Side-chain replacements in an antibody Fv against SdhE

This site on the alphaproteobacterial FAD assembly factor SdhE posed a mixed chemical problem: a binder had to cover exposed methionines and other nonpolar side chains while accommodating nearby charges and loop backbone. All structures and binding effects described here were computed, and none was measured.

Target: MDARRRKLLFRANHRGFKEMDMMMGEFAGKHLDQMDEKALDEFERLLDTDDQDVYGWIIGREQEPEMLQGKVMDMLKAFDLPTHMKEKGLL

Starting Fv: VH: QVQLVQSGAEVKKPGASVKVSCKASGYTITHYNMNWMRQAPGQGLEWMGWILPHYRLPTYADKFQGRVTFTLDTSISTAYMELSRLRSDDTAVYYCARAGGYKDPEDPPKWGQGTLVTVSS VL: DVVMTQSPLSLPVTLGQPASISCRSSQSLVRGNGNSFLHWYLQKPGQSPQLLIYLASNRDWGVPDRFSGSGSGTDFTLKISRVEAEDVGVYYCMQNAHIRDTFGQGTKLEIK

Co-folded model of the target and the binder:
């Protein structure tokens, strides 16, 4: 894992509230190494965005703005957090 | 307005189970965490756990692990708490509470009215 | 689990006088956004708990300005500048900074 990915992983696990730690941190742990540069840029923009906004987009409370639409947001919305946690033995 | 209406009081014998319902209105139940607390007579508030309703993913307090289950029926906007193998010291008022948002001060947590569960032989 | 310790547990107060309640956590309640996830509730007799202060120092909507919260990290204080009869009840601090929430033991405020 390179320096950029290590920093993004750290940021994904240190969010503004505990729900986002779980959702973003587990997502990053599973997918970050397979992201190309475009996906990393997209993910970084989401990590720079207010946590309550991103949370609301992932859970479908609101629609993300067009500039934040993309593959990573789609992957976040589709991420099966419970199954992932069971596979890791965290549930 | 946001409302949480709980099921009525219950009397149970030791060893039984109880299932308390919490019907949500005024918001979409999957958009906010649902917490469960209880309060034994004359005692303080005790957190039992929460559920991320979007994922139906519960987290339970260690004390209740193995005895409590949180579920949802989103078709009727209702959360449930089921506590099994009841003991007399499970006698308490049980509360559901929707978590608040932290971005907007107009989005406070909301509590149900409470459900008295009495466990006696 | 994070242990929340309130002091005092019983607080008799003369009407119109100030009151102060301490809450101490066994671990830091600060999250990545810099906020301390410490909240104060009041449970009036016969009622469900109601939020007073969120994120250590923010009054909930409709809470009188005689209530104030302060502190960060592990040490927090709720102050009432002039106690009124309607302030009677049990005050709880609560943290949701960590995966499992915890409450303080409660402080029963009574009028002398």

H: and L: mark the binder's heavy and light chains, and unprefixed residues belong to the target. Numbering is sequential along each chain.

Tried H:W50->A, L:F37->W, L:N96->F and L:I99->L; binding dropped sharply, per model. Alanine gave up the tryptophan's packing against K18, E19 and M22, and L:L99 lost the backbone hydrogen bond to K18. L:W37 still met F17, and L:F96 only grazed K18. Uncovering the surface around K18 probably contributed.

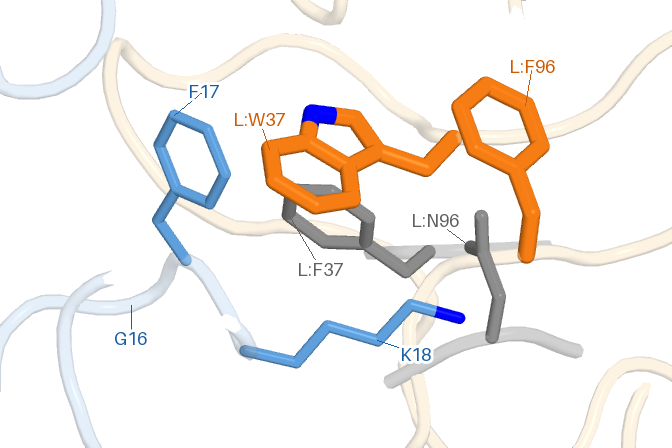
L:F37->W and L:N96->F near G16, F17 and K18, with old side chains gray, new ones orange and target residues blue. Each close-up shows one of several predicted models, with close polar atoms joined by dashes; only those that persist from model to model count as bonds in the text.

By the model's reckoning, the H:Y102->N, L:N96->S mutant was a much weaker binder than the starting design. H:N102 lay closer against Q52, and L:S96 stayed marginal to K18. However, the binder shifted, losing H:N33's packing against E19 and the backbone bond from L:I99 to K18. The damage may therefore have been indirect.

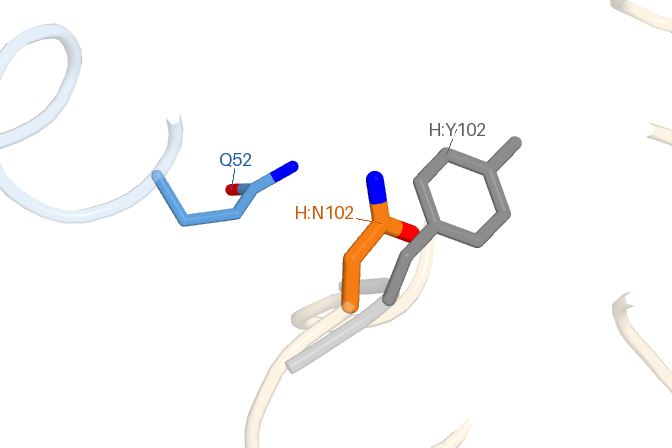
H:Y102->N beside Q52.

When H:K103->S, L:N33->H, L:N96->T and L:H98->D were introduced, predicted binding weakened. Serine surrendered the lysine's salt bridges to D50 and D53, and L:G32 lost its backbone bond to R15. L:T96 and L:D98 met K18 as before. A new hydrogen bond from L:H33 to D51 apparently did not compensate.

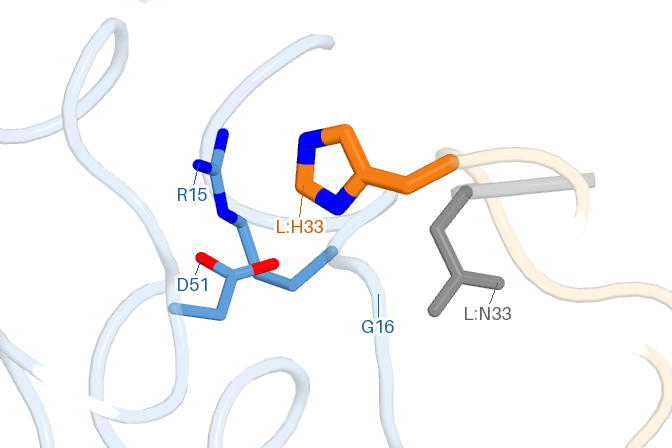
L:N33->H near R15, G16 and D51.

With L:R31->N and L:I99->N, binding was expected to fall far below that of the starting design. The arginine had lain against G16 and F17 and paired with D21, while the isoleucine had covered M22. Asparagine offers neither the charge nor the nonpolar bulk, but the mutant could not be placed reliably, leaving its contacts unknown.

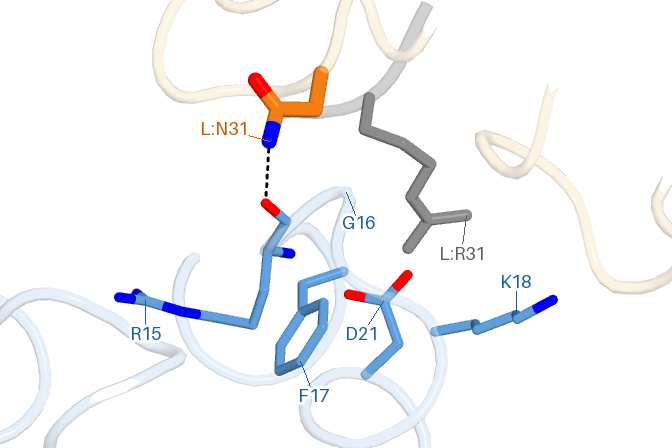
L:R31->N near G16, F17 and D21.

Swapped into the starting design, H:L52->M and H:K103->R boosted predicted binding. Leucine had rested against E19, whereas the longer, flexible methionine also reached M22 and M23. Arginine preserved the salt bridges to D50 and D53. Wider nonpolar contact was a plausible cause, though neither replacement was tested alone. This became the best design so far.

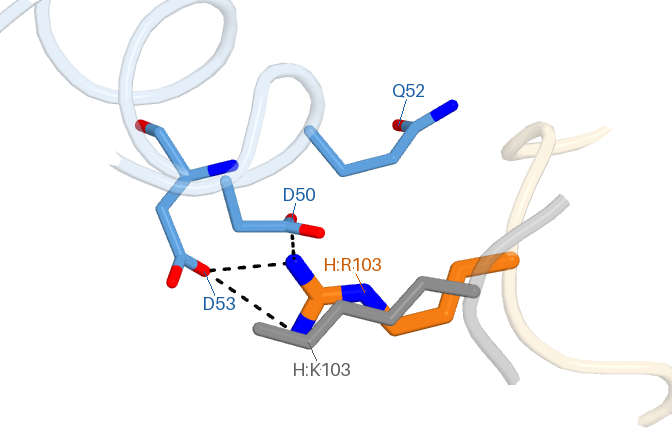
H:K103->R beside D50, Q52 and D53.

As for H:G101->V with L:N33->D, modelled binding got worse. Valine added packing against Q52, L:D33 stayed against G16, and H:H31 and H:Y32 gained contact with G60 and R61, respectively. Meanwhile H:Y102 left F17 and L:I99 left M22, nonpolar losses that may have outweighed those gains.

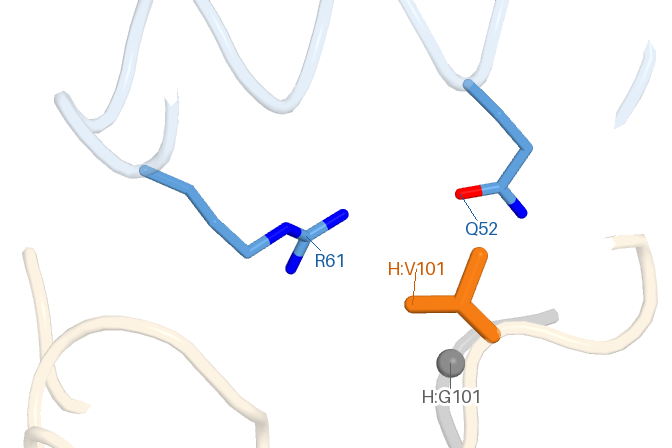
H:G101->V near Q52 and R61.

Tried H:Y32->L and L:N33->S; binding dropped, per model. H:L32 remained at the fringe of R61, while the shorter serine largely withdrew from G16. H:Y102 traded F17 for R61 and E62, and L:R31 lost its hydrogen bond to the R15 backbone, suggesting a looser hold on the R15–F17 loop.

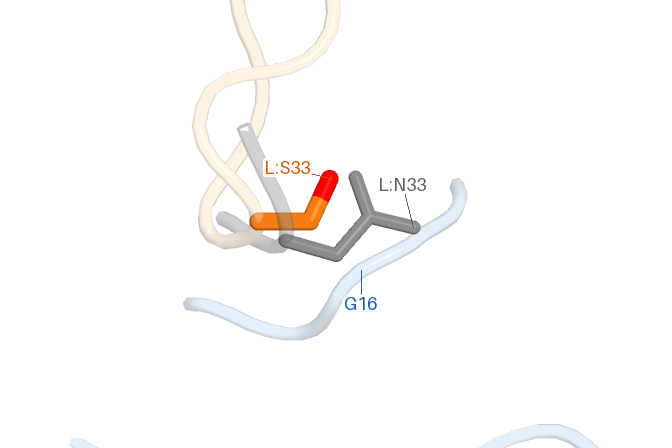
L:N33->S beside G16.

The model rated the H:W50->Y, H:R103->T mutant about level with the best design so far, and it was not kept. Tyrosine retained K18 but released E19 and M22, and threonine lost Q52 and the salt bridges. The contacts did not explain this tolerance, which cautioned against treating those bridges as essential.

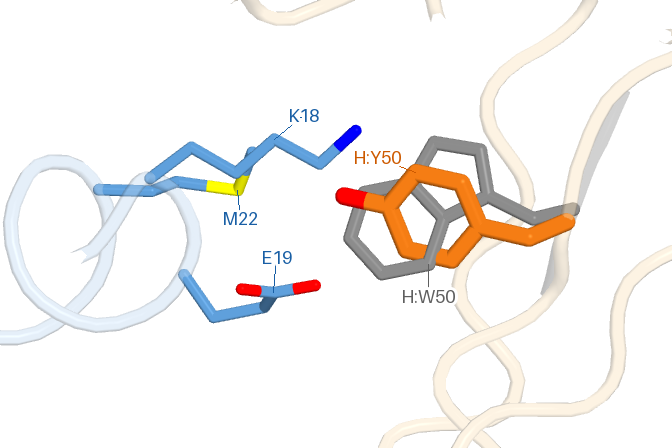
H:W50->Y near K18, E19 and M22.

When H:Y55->I, L:R31->Q, L:G32->Q and L:H98->E were introduced, predicted binding weakened greatly. Isoleucine kept L81 and P82 but missed M23. Neutral L:Q31 lost the D21 salt bridge and the R15 backbone bond, and both L:E98 and L:I99 lost backbone bonds to K18. New hydrogen bonds from L:Q32 to R15 and L47 seemed a poor exchange.

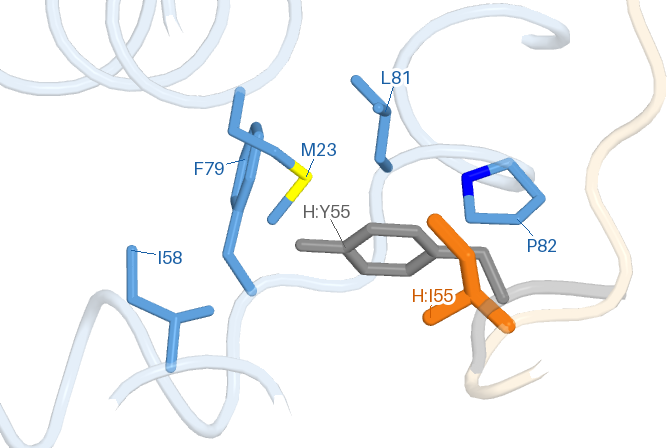
H:Y55->I near M23, L81 and P82.

With H:G101->D and L:N33->D, binding was expected to decrease relative to the best design so far. H:D101 settled against Q52, which glycine had only skimmed, and L:D33 kept G16. No lost contact accounted for the result, though extra negative charge may have been unwelcome near D50 and D53.

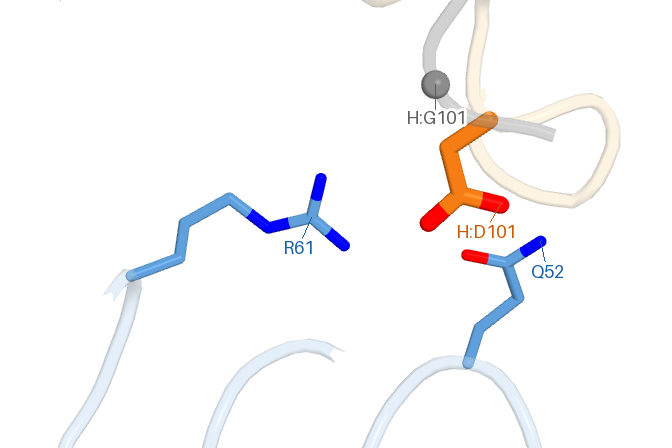
H:G101->D near Q52 and R61.

Swapped into the best design so far, H:Y55->F, H:G101->V, L:N33->D and L:F37->R improved computed binding, and all were carried forward. Phenylalanine covered nonpolar M23, L81 and P82 without tyrosine's hydroxyl. H:V101 met Q52, L:D33 kept G16, and L:R37 took over the contact with F17. The H:V101, L:D33 pair had fared worse without the others, so H:F55, L:R37 or both apparently tipped the balance, despite reduced contact with M22.

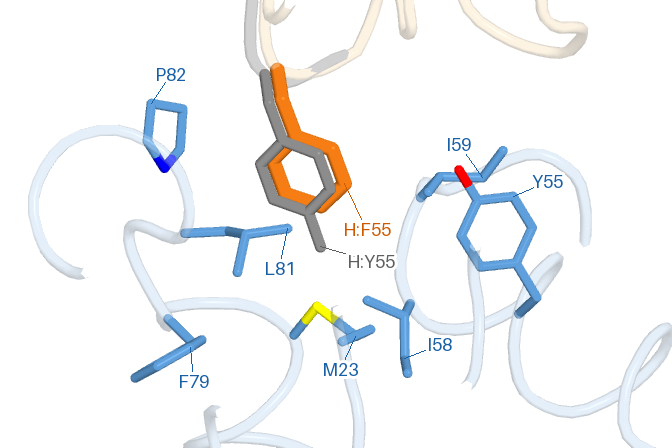
H:Y55->F among M23, F79, L81 and P82.

For H:I29->L with L:N96->D, predicted binding stayed about where it was, and neither was retained. H:L29 remained off the interface, and L:D96 only brushed K18 despite its complementary charge. Elsewhere, H:R103 exchanged its D50 salt bridge for one with E62 and approached the like-charged R61.

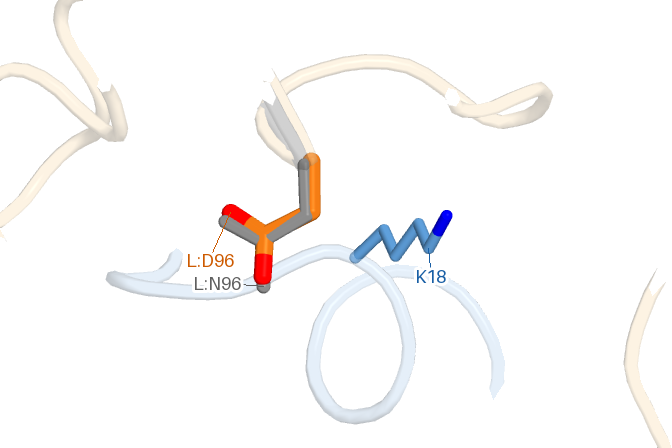
L:N96->D beside K18.

Tried H:N33->D and H:P53->T; binding rose, per model, making this the best design so far. Asparagine had hydrogen-bonded to E19, whereas aspartate bonded to the target's Y55 and sat near E19's like charge. H:T53, like the proline, made no lasting contact, but H:M52 now reached L81. Removing the proline may have let the loop settle, although the replacements were not separated.

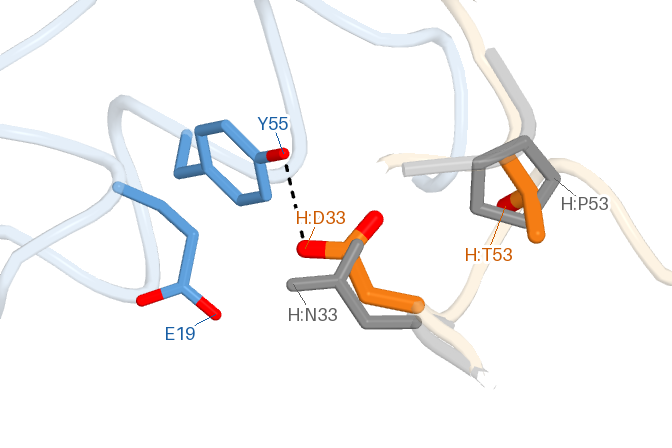
H:N33->D and H:P53->T with target residues E19 and Y55.

By the model's reckoning, the H:M52->K, H:F55->I, H:L57->V, L:D101->A mutant bound far more weakly than the best design so far. No trustworthy arrangement emerged. Judging from the old contacts, it put a charge beside M22 and L81, shrank the side chains covering L81, P82 and L91, and removed the salt bridge to K18.

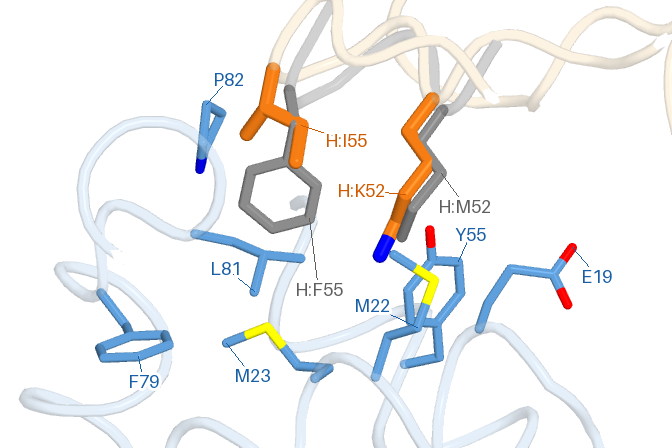
H:M52->K and H:F55->I laid onto the earlier design's pose, near E19, M22, M23 and L81.

When H:H31->Y and L:R31->H were introduced, modelled binding weakened greatly. H:Y31 reproduced the contacts with G60 and R61. L:H31 kept the R15 backbone bond and gained D51, but lost the D21 salt bridge, as expected of a shorter, mostly neutral side chain. L:I99 also lost its backbone bond to K18. The light-chain replacement seemed the likelier cause.

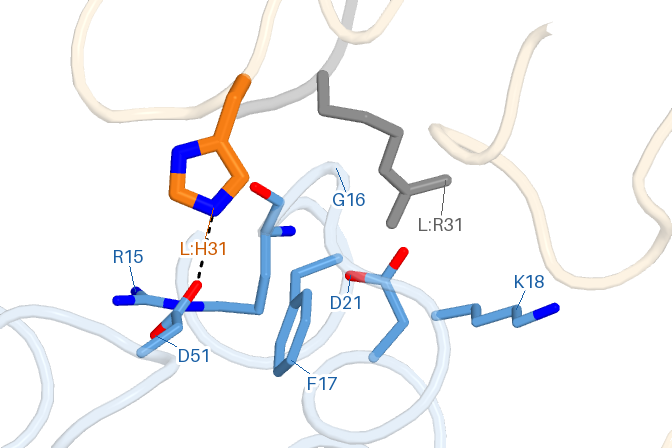
L:R31->H near R15, G16, D21 and D51.

With H:V101->G, H:R103->K, L:D33->N and L:R37->F, all returns to starting residues, binding was expected to decrease. Glycine's backbone bonded to Q52 in place of valine's packing, lysine kept the salt bridges, and the light-chain pair still covered G16 and F17. These similar contacts offered no clear explanation.

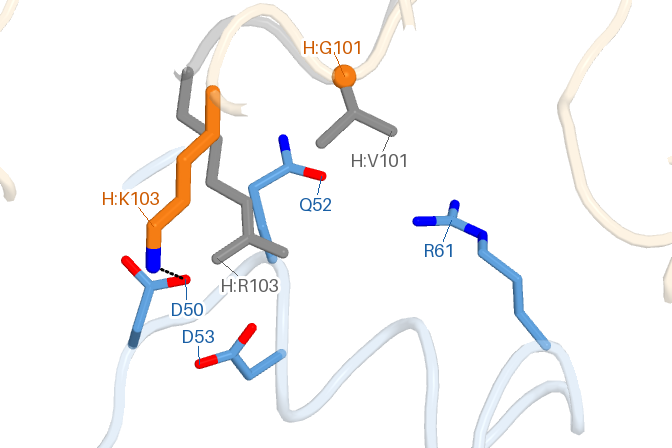
H:R103->K and H:V101->G near D50, Q52, D53 and R61.

The best design overall carried H:N33->D, H:L52->M, H:P53->T, H:Y55->F, H:G101->V, H:K103->R, L:N33->D and L:F37->R. It was predicted to bind far better than the start, with a confidently modelled interface.

Final Fv: VH: QVQLVQSGAEVKKPGASVKVSCKASGYTITHYDMNWMRQAPGQGLEWMGWIMTHFRLPTYADKFQGRVTFTLDTSISTAYMELSRLRSDDTAVYYCARAGVYRDPEDPPKWGQGTLVTVSS VL: DVVMTQSPLSLPVTLGQPASISCRSSQSLVRGDGNSRLHWYLQKPGQSPQLLIYLASNRDWGVPDRFSGSGSGTDFTLKISRVEAEDVGVYYCMQNAHIRDTFGQGTKLEIK

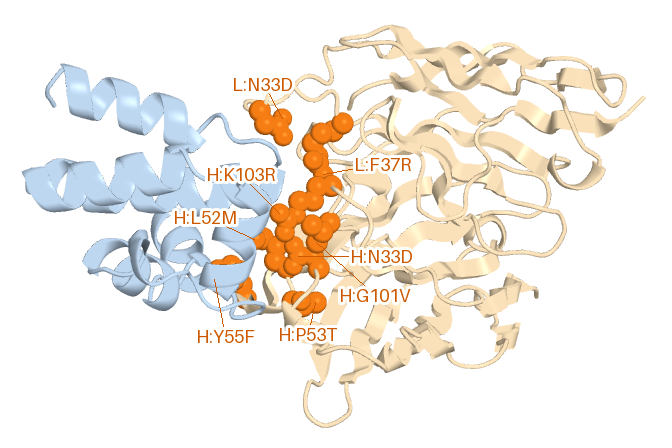
The final complex, with the target pale blue, the binder pale orange and side chains that differ from the start as orange spheres.

On the light chain, the predictions favored a long cation at L:R31 to reach D21, an acid at L:D101 facing K18, and backbone hydrogen bonds to R15 and K18. On the heavy chain, they favored an aromatic at H:W50 and ample nonpolar side chains at H:M52, H:F55 and H:L57 over M22, M23, L81 and P82. H:R103 suited D50 and D53, though one mutant tolerated its loss. H:D33, H:T53, H:V101, L:D33 and L:R37 were favored only as parts of combinations.

The predictions argued against replacing L:R31, or shrinking and charging the nonpolar cluster, although these changes always came with others. They also disfavored disturbing the backbone bond from L:I99 to K18, which was missing from every steeply weakened mutant that could be placed on the target.